# Designing a minibinder for a Bacillaceae protein involved in ribonucleotide reduction

Target sequence: MSSGNTIVYYSMTGNTKAFAERFKAEGYEVVSVEHAEPSEPFTLFTPTYNFGEVPQPVREFLDKYEGLLTGVVAFGNRNWGAKFAQAGDLIAEVCEVPLLRKVEMRGTDEDYEYVKERINWQK

Starting binder: SAEDLNAEFRAEKEGMPQAVAKMSEADADEMERIFARQIEKYKDEPEASEILHEMYDEFLRLRRERNQ

A model of the two together, with the target as the first chain:
């Protein structure tokens, strides 16, 4: 399944949102899980909280829409060690989609270019 | 930025009761080591230091309560 042109994100502190919104300049539709009702394939951008867990709003969203999920980008903070961005590993395993990249905080330009290329390859 | 880091610490603090309730003893031991390292790392950053100490005190309280 191709990734489509939609990025769905969850962001509690603004880091994931800031990274995701960069993709608007490339023509992606960028929408929060709180407002998204996708009918086309989408990529998910999500932080990790509760020491390695998928945020509850993301879990609830995926309960409804995982059939359209094509990949995940996971965000976190390396200060938490082995639990860094673990939400991405959990989603990739459960939903059987690629984990495209683990990104720290707001990410770097290298992170942005890497994720952009990976999403484009799935189209 | 310092604001981004502080916000991430506060966000993690909000989920701590749920995390500690289900955390293995091995993971809890690792978390105490992580807190000790982060407190030392940010000892000269007043806001981060305050947040981390509050988190660590709460972590220890939660860990004690689950063990009765």
């Amino acid at each position: 399944m191709s990734s489509g042109n939609t990025i769905v994100y969850y962001s509690m502190t603004g880091n994931t949102k800031a990274f995701a919104e960069r993709f608007k300049a490339e023509g992606y539709e960028v929408v929060s899980v709180e407002h998204a009702e996708p009918s086309e394939p989408f990529t998910l951008f999500t932080p990790t909280y509760n020491f390695g867990e998928v945020p509850q709003p993301v879990r609830e969203f995926l309960d409804k829409y995982e059939g359209l999920l094509t990949g995940v980008v996971a965000f976190g903070n390396r200060n938490w060690g082995a639990k860094f961005a673990q939400a991405g590993d959990l989603i990739a395993e459960v939903c059987e989609v690629p984990l495209l990249r683990k990104v720290e905080m707001r990410g770097t330009d290298e992170d942005y270019e890497y994720v952009k290329e990976r999403i484009n390859w799935q189209k | 930025s310092a604001e981004d880091l502080n916000a991430e610490f506060r966000a993690e603090k909000e989920g701590m009761p749920q995390a500690v309730a289900k955390m293995s003893e091995a993971d809890a031991d690792e978390m105490e080591r992580i807190f000790a390292r982060q407190i030392e790392k940010y000892k000269d950053e007043p806001e981060a230091s305050e947040i981390l100490h509050e988190m660590y005190d709460e972590f220890l309280r939660l860990r004690r309560e689950r063990n009765q």

All structures and binding effects here are computed estimates, which only experiments could confirm.

## Helix 1 and its neighbours

What does D4->K + Q18->V + K22->Q + M31->L do? In binder helix 1, D4 and K22 form salt bridges with target R106 and E53, and Q18 hydrogen-bonds to target N50. M31, in helix 2, rests on target F51 and W80.

Prediction: Binding is impaired, and no reliable pose emerges. Losing the charge pairs may matter, but no substitution is isolated. The starting binder remains the working design.

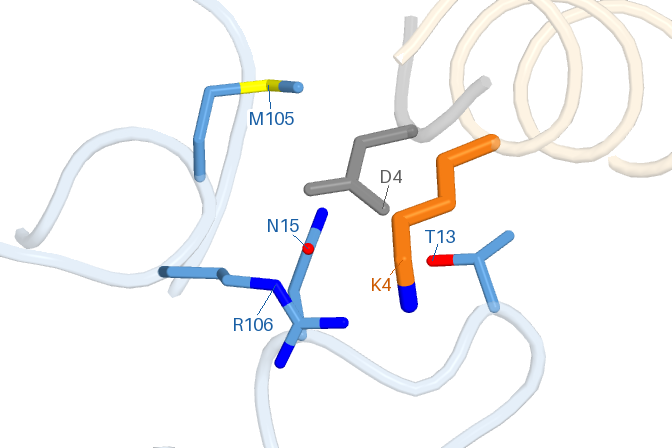
D4->K near target T13, N15, M105 and R106, with the old side chain gray, the new one orange and target residues blue. Throughout, dashed lines are the polar contacts of just the one model drawn; the text counts only contacts that most of the models share.

How does E8->M fare? Binder E8 hydrogen-bonds to target T13, N15 and Y49 and lies against T13 and M105.

Prediction: The mutant is less likely to bind, by the model, and its placement is uncertain. Methionine offers similar length but probably cannot replace the carboxylate's hydrogen bonds.

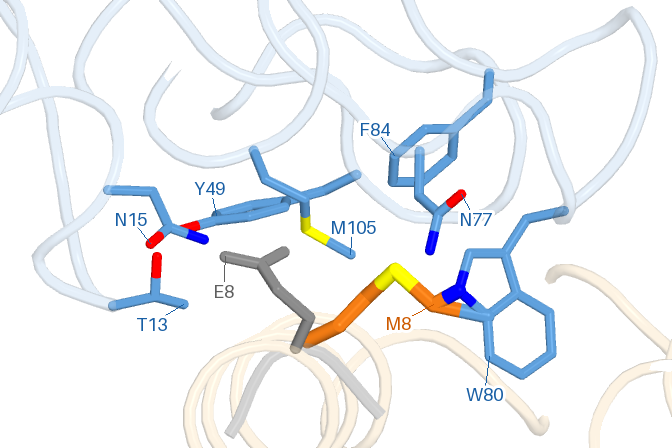
E8->M among target T13, N15, Y49 and M105.

What about D4->L + E8->P + M31->H + M55->L? Binder D4 pairs with target R106, E8 bonds to T13, N15 and Y49, and both methionines touch target W80, M55 from helix 3.

Prediction: Expected affinity falls, with no dependable pose. Both acidic groups are gone, and proline may distort helix 1, though their shares cannot be separated.

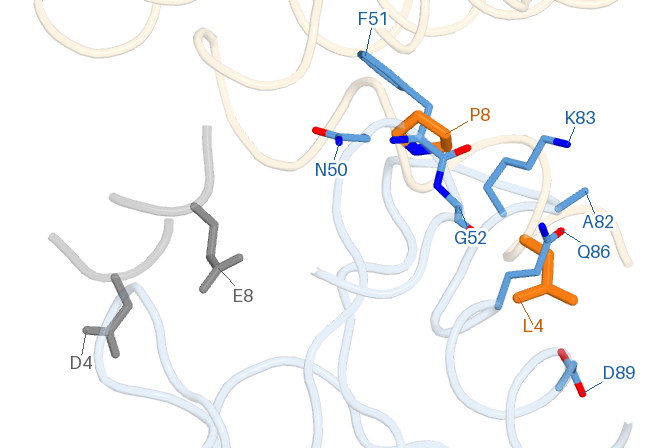
E8->P and D4->L, laid onto the earlier design's pose, with target N50, F51 and K83.

What follows from E12->Q? Binder E12 lies against target Y49, F51 and W80 and hydrogen-bonds to the F51 backbone.

Prediction: This substitution impairs binding and leaves the pose unresolved. Glutamine nearly matches glutamate in shape, suggesting that the charge or the pair of acceptor oxygens matters.

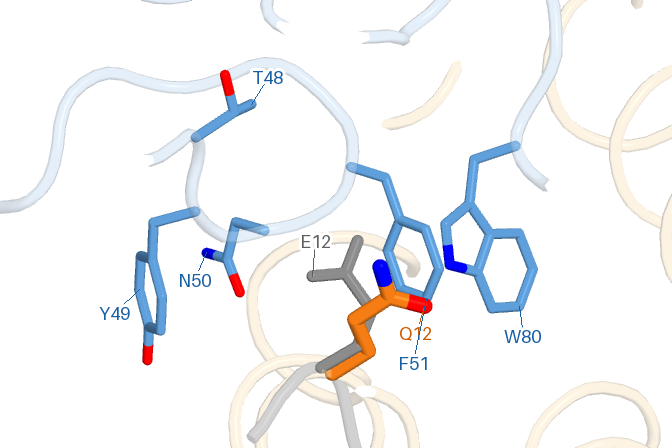
E12->Q beside target Y49, N50, F51 and W80.

What happens with A7->L + F9->T + A11->V + G15->T? Along helix 1, A7 touches target T13, F9 meets W80, A11 meets M12 and Y49, and G15 grazes N50.

Prediction: The model finds binding less likely and settles on no arrangement. Losing the aromatic ring could contribute, as could adding several beta-branched residues, which suit helices poorly.

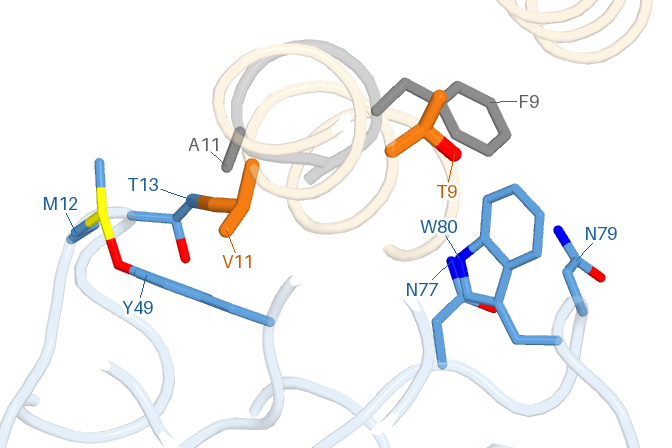
A11->V and F9->T near target M12, Y49 and W80.

And E12->S, at the binder glutamate that reaches past target Y49 and W80 to the F51 backbone?

Prediction: It is expected to reduce affinity, and the docking is unreliable. Serine can hydrogen-bond, but is probably too short and lacks the charge.

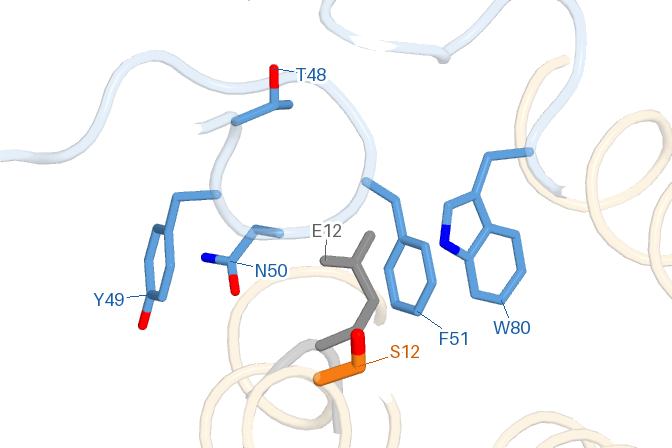
E12->S with target Y49, F51 and W80.

What is the effect of E8->T, replacing the binder's hydrogen-bond partner for target T13, N15 and Y49?

Prediction: Binding suffers, and no clear pose forms. With methionine also unfavorable, this site seems to need reach and a carboxylate together. The working design is still the starting binder.

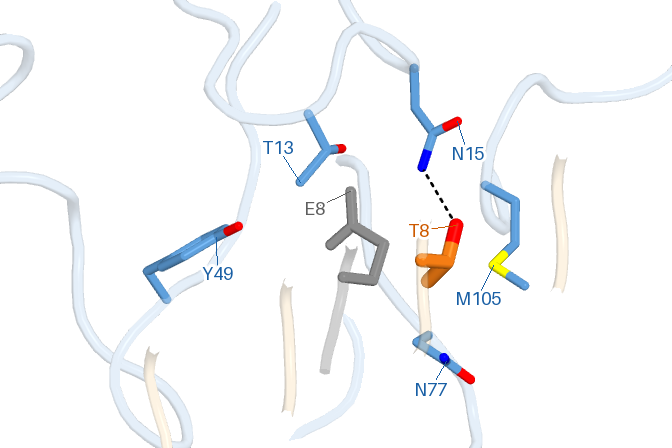
E8->T facing target T13, N15 and Y49.

## Helix 2 at target N79

What does Q38->S do? Binder Q38 both hydrogen-bonds to target N79 and presses against it.

Prediction: Affinity is expected to rise greatly, and this mutant becomes the working design. S38 keeps a hydrogen bond to N79, and binder F9 now touches that residue, while binder K41 and Y42 lose their bonds to it. A smaller side chain may let N79 settle closer to F9, though the contacts alone do not explain so large a gain.

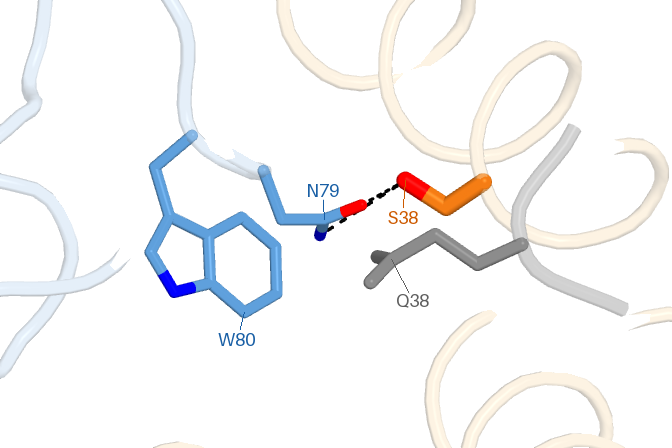
Q38->S beside target N79 and W80.

## Around target M12, Y49 and W80

How does L5->F + A7->Q + A11->V + A19->E fare? Binder L5 skims target N77 and M105. The alanines touch target T13 (A7), M12 and Y49 (A11), and N50 and F51 (A19).

Prediction: Binding is severely impaired, without a trustworthy pose. Every side chain grows, so crowding is plausible, and E19 might repel target E53.

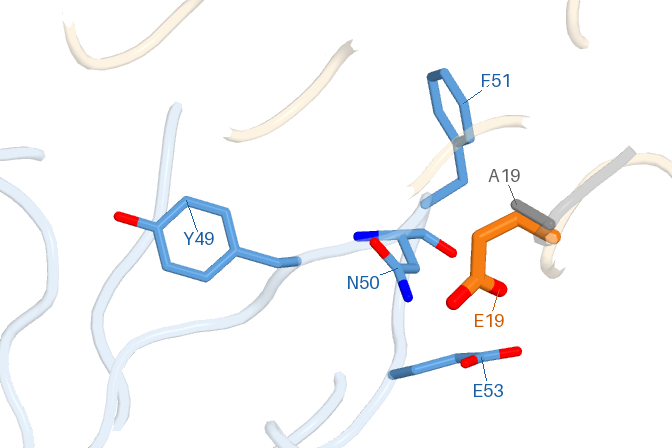
A19->E, laid onto the earlier design's pose, near target N50, F51 and E53.

What about E12->Y? In the working design, binder E12 bonds to the backbone of target N50 and F51, flanked by Y49 and W80.

Prediction: The model rates binding far less likely and cannot place the binder reliably. Despite the aromatic surroundings, a bulky neutral ring seems a poor substitute for a carboxylate reaching the backbone.

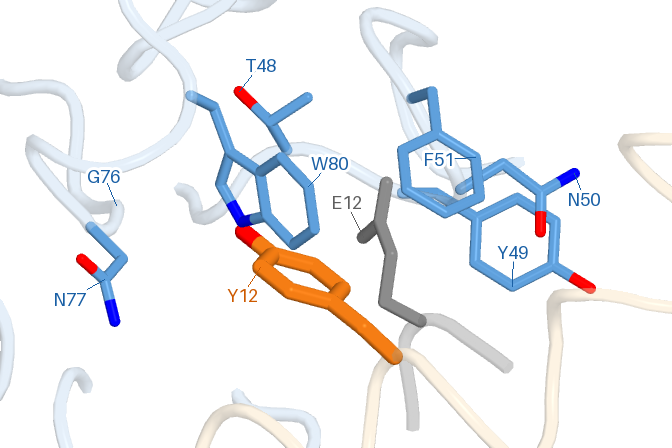
E12->Y among target Y49, N50, F51 and W80.

What follows from A11->P + D27->E + I34->V + Y42->R? Binder A11 touches target M12 and Y49. In helix 2, D27 pairs with target K83, I34 meets W80, and Y42 brushes N79.

Prediction: Expected affinity drops sharply, and the pose is undefined. Proline within helix 1 is a likely cause, but is not tested alone.

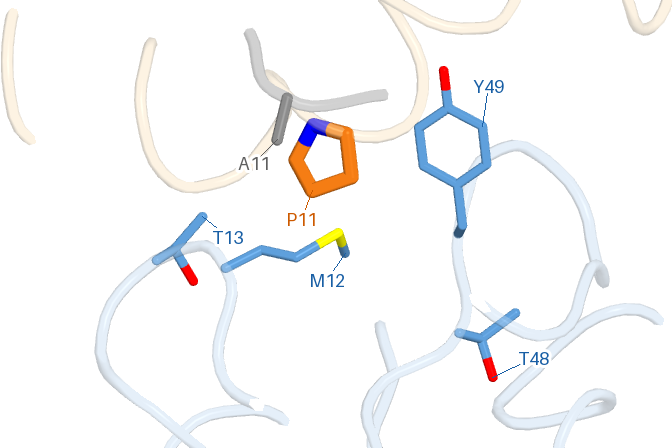
A11->P near target M12, T13 and Y49.

What does A11->V do by itself, where the binder's methyl group meets target M12 and Y49?

Prediction: Binding is essentially unchanged, and the working design keeps alanine. Valine touches the same residues, so there appears to be room for it. The earlier mutants containing it probably suffered from their other substitutions or the combination.

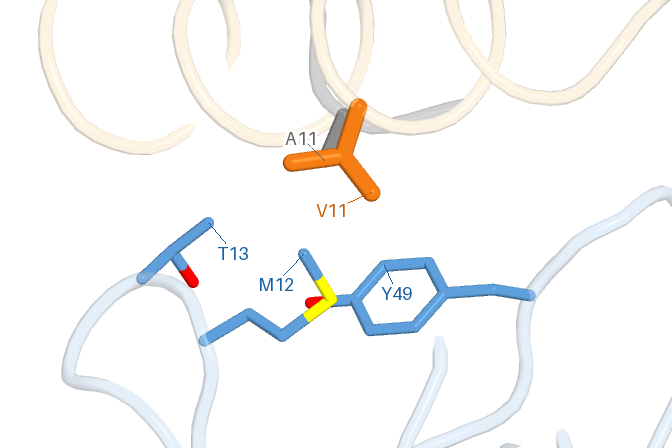
A11->V with target M12, T13 and Y49.

What happens with F9->I? Binder F9 lies against target N79 and W80.

Prediction: Binding is strongly impaired, and no convincing pose remains. Hydrophobicity alone seems insufficient, and the broad, flat ring may be what fits here.

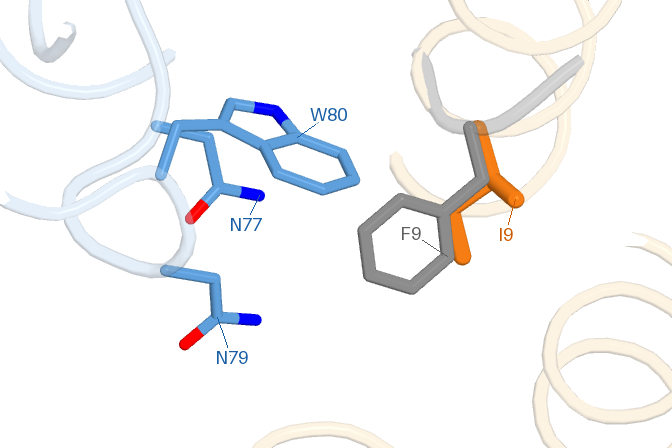
F9->I beside target N77, N79 and W80.

How does D4->E + E12->D + G15->Y + S38->L fare? Binder D4 pairs with target R106, E12 bonds to the N50 and F51 backbone, G15 grazes N50, and S38 bonds to N79.

Prediction: This mutant is expected to reduce affinity, though it holds a pose. E4 keeps the salt bridge. D12 bonds to target W80 and the N50 backbone but loses F51, while Y15 touches target M12, Y49 and P55. L38 rests on N79 and W80 without a hydrogen bond, and binder R37, K41 and Y42 gain bonds to N79. The new contacts may not offset a shorter acid at 12 or the loss of S38.

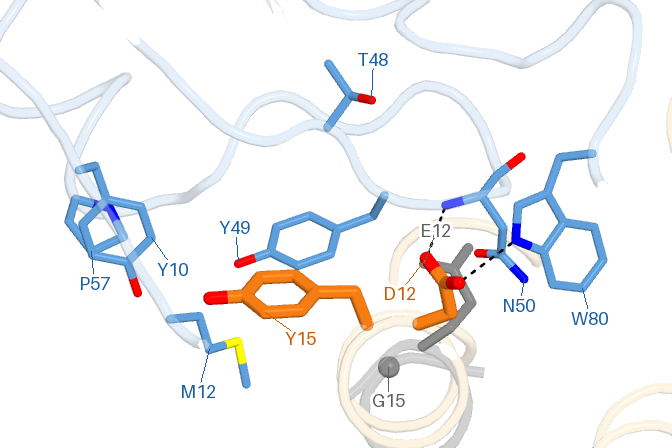
E12->D and G15->Y near target M12, Y49, N50 and W80.

## Around target F51, W80 and K83

What about M16->Y + M23->T + D27->W + M55->Y? Binder M16 and the loop residue M23 touch target F51, D27 pairs with K83, and M55 meets W80.

Prediction: By the model, binding is much less likely, and the binder's position is uncertain. Large rings replacing flexible or small side chains may crowd the interface, and tryptophan cannot keep the salt bridge.

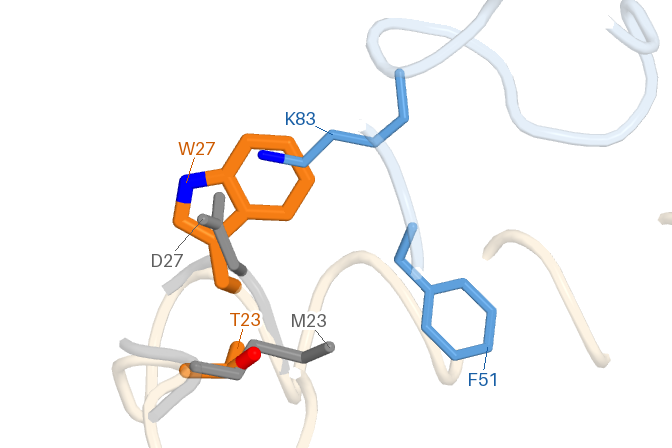
D27->W and M23->T, laid onto the earlier design's pose, with target F51 and K83.

What is the effect of A11->V + I34->L + F35->L + A36->K? Binder A11 meets target M12 and Y49, I34 touches W80, F35 touches F51 and W80, and A36 has no lasting target contact.

Prediction: Binding improves greatly, and all these substitutions join S38 in the working design. L34 reaches both F51 and W80, L35 keeps W80, V11 keeps its partners, and K36 makes no stable contact. Binder D27 and E30 now touch F51, while M16 and A19 leave it and E12 stops packing against Y49. Since A11->V alone changes little, repacking of helix 2 is a plausible explanation, though no single substitution can be credited.

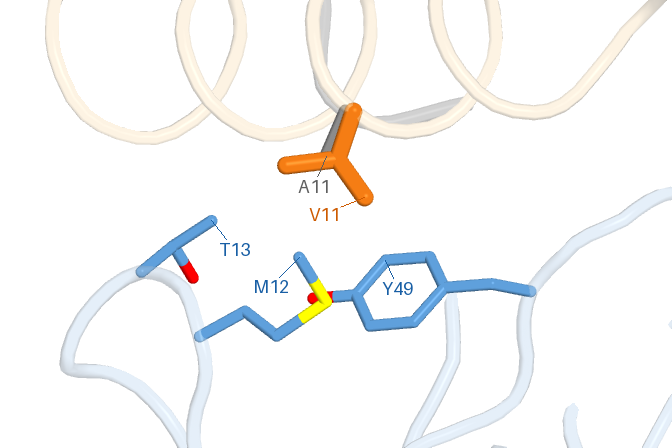
A11->V beside target M12, T13 and Y49.

What does D27->L do? Binder D27 now lies against target F51 as well as pairing with K83.

Prediction: It is expected to reduce affinity sharply and is not kept. Leucine touches K83 but loses the salt bridge and the F51 contact. Binder E30 also leaves F51, and E12 shifts its packing from target N50 to Y49. The charge pair probably helps position this part of helix 2.

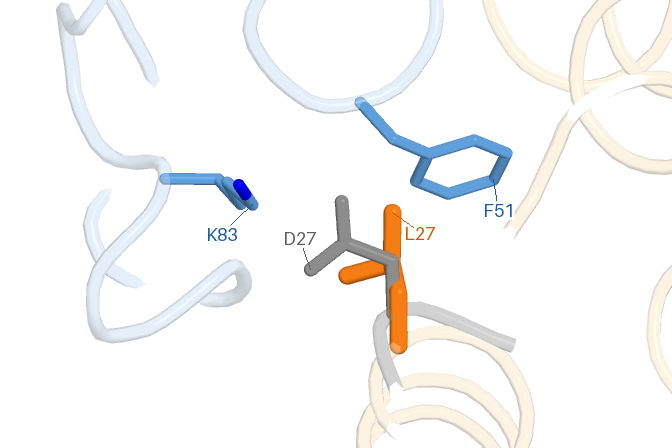
D27->L with target F51 and K83.

## The interface as a whole

The best design carries A11->V + I34->L + F35->L + A36->K + Q38->S. It is predicted to bind far better than the starting binder, with a confidently modelled interface.

Final binder: SAEDLNAEFRVEKEGMPQAVAKMSEADADEMERLLKRSIEKYKDEPEASEILHEMYDEFLRLRRERNQ

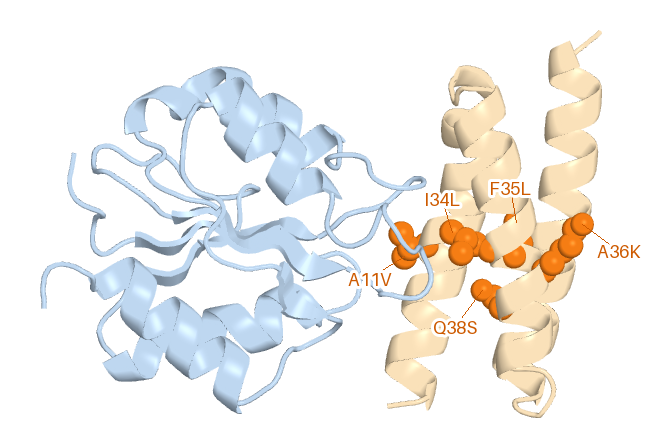
The whole final complex, with the target pale blue, the binder pale orange and side chains that differ from the start as orange spheres.

The predictions favor glutamate at binder position 8, for target T13, N15 and Y49, and at 12, for the N50 and F51 backbone. They also favor aspartate at 27, opposite target K83. Binder D4 and K22 pair with target R106 and E53, though neither is tested alone.

Target F51 and W80 appear to want a close hydrophobic cover, supplied by binder F9, M23, M31, L34, L35 and M55. The model prefers phenylalanine at 9 and a small hydrogen-bonding serine at 38, next to target N79, and accepts alanine or valine at 11.

The predictions argue against neutral replacements at binder positions 8, 12 and 27, and against trading the F9 ring for a branched side chain. With less certainty, since these come only in combinations, they also disfavor proline in helix 1 and several bulky additions at once.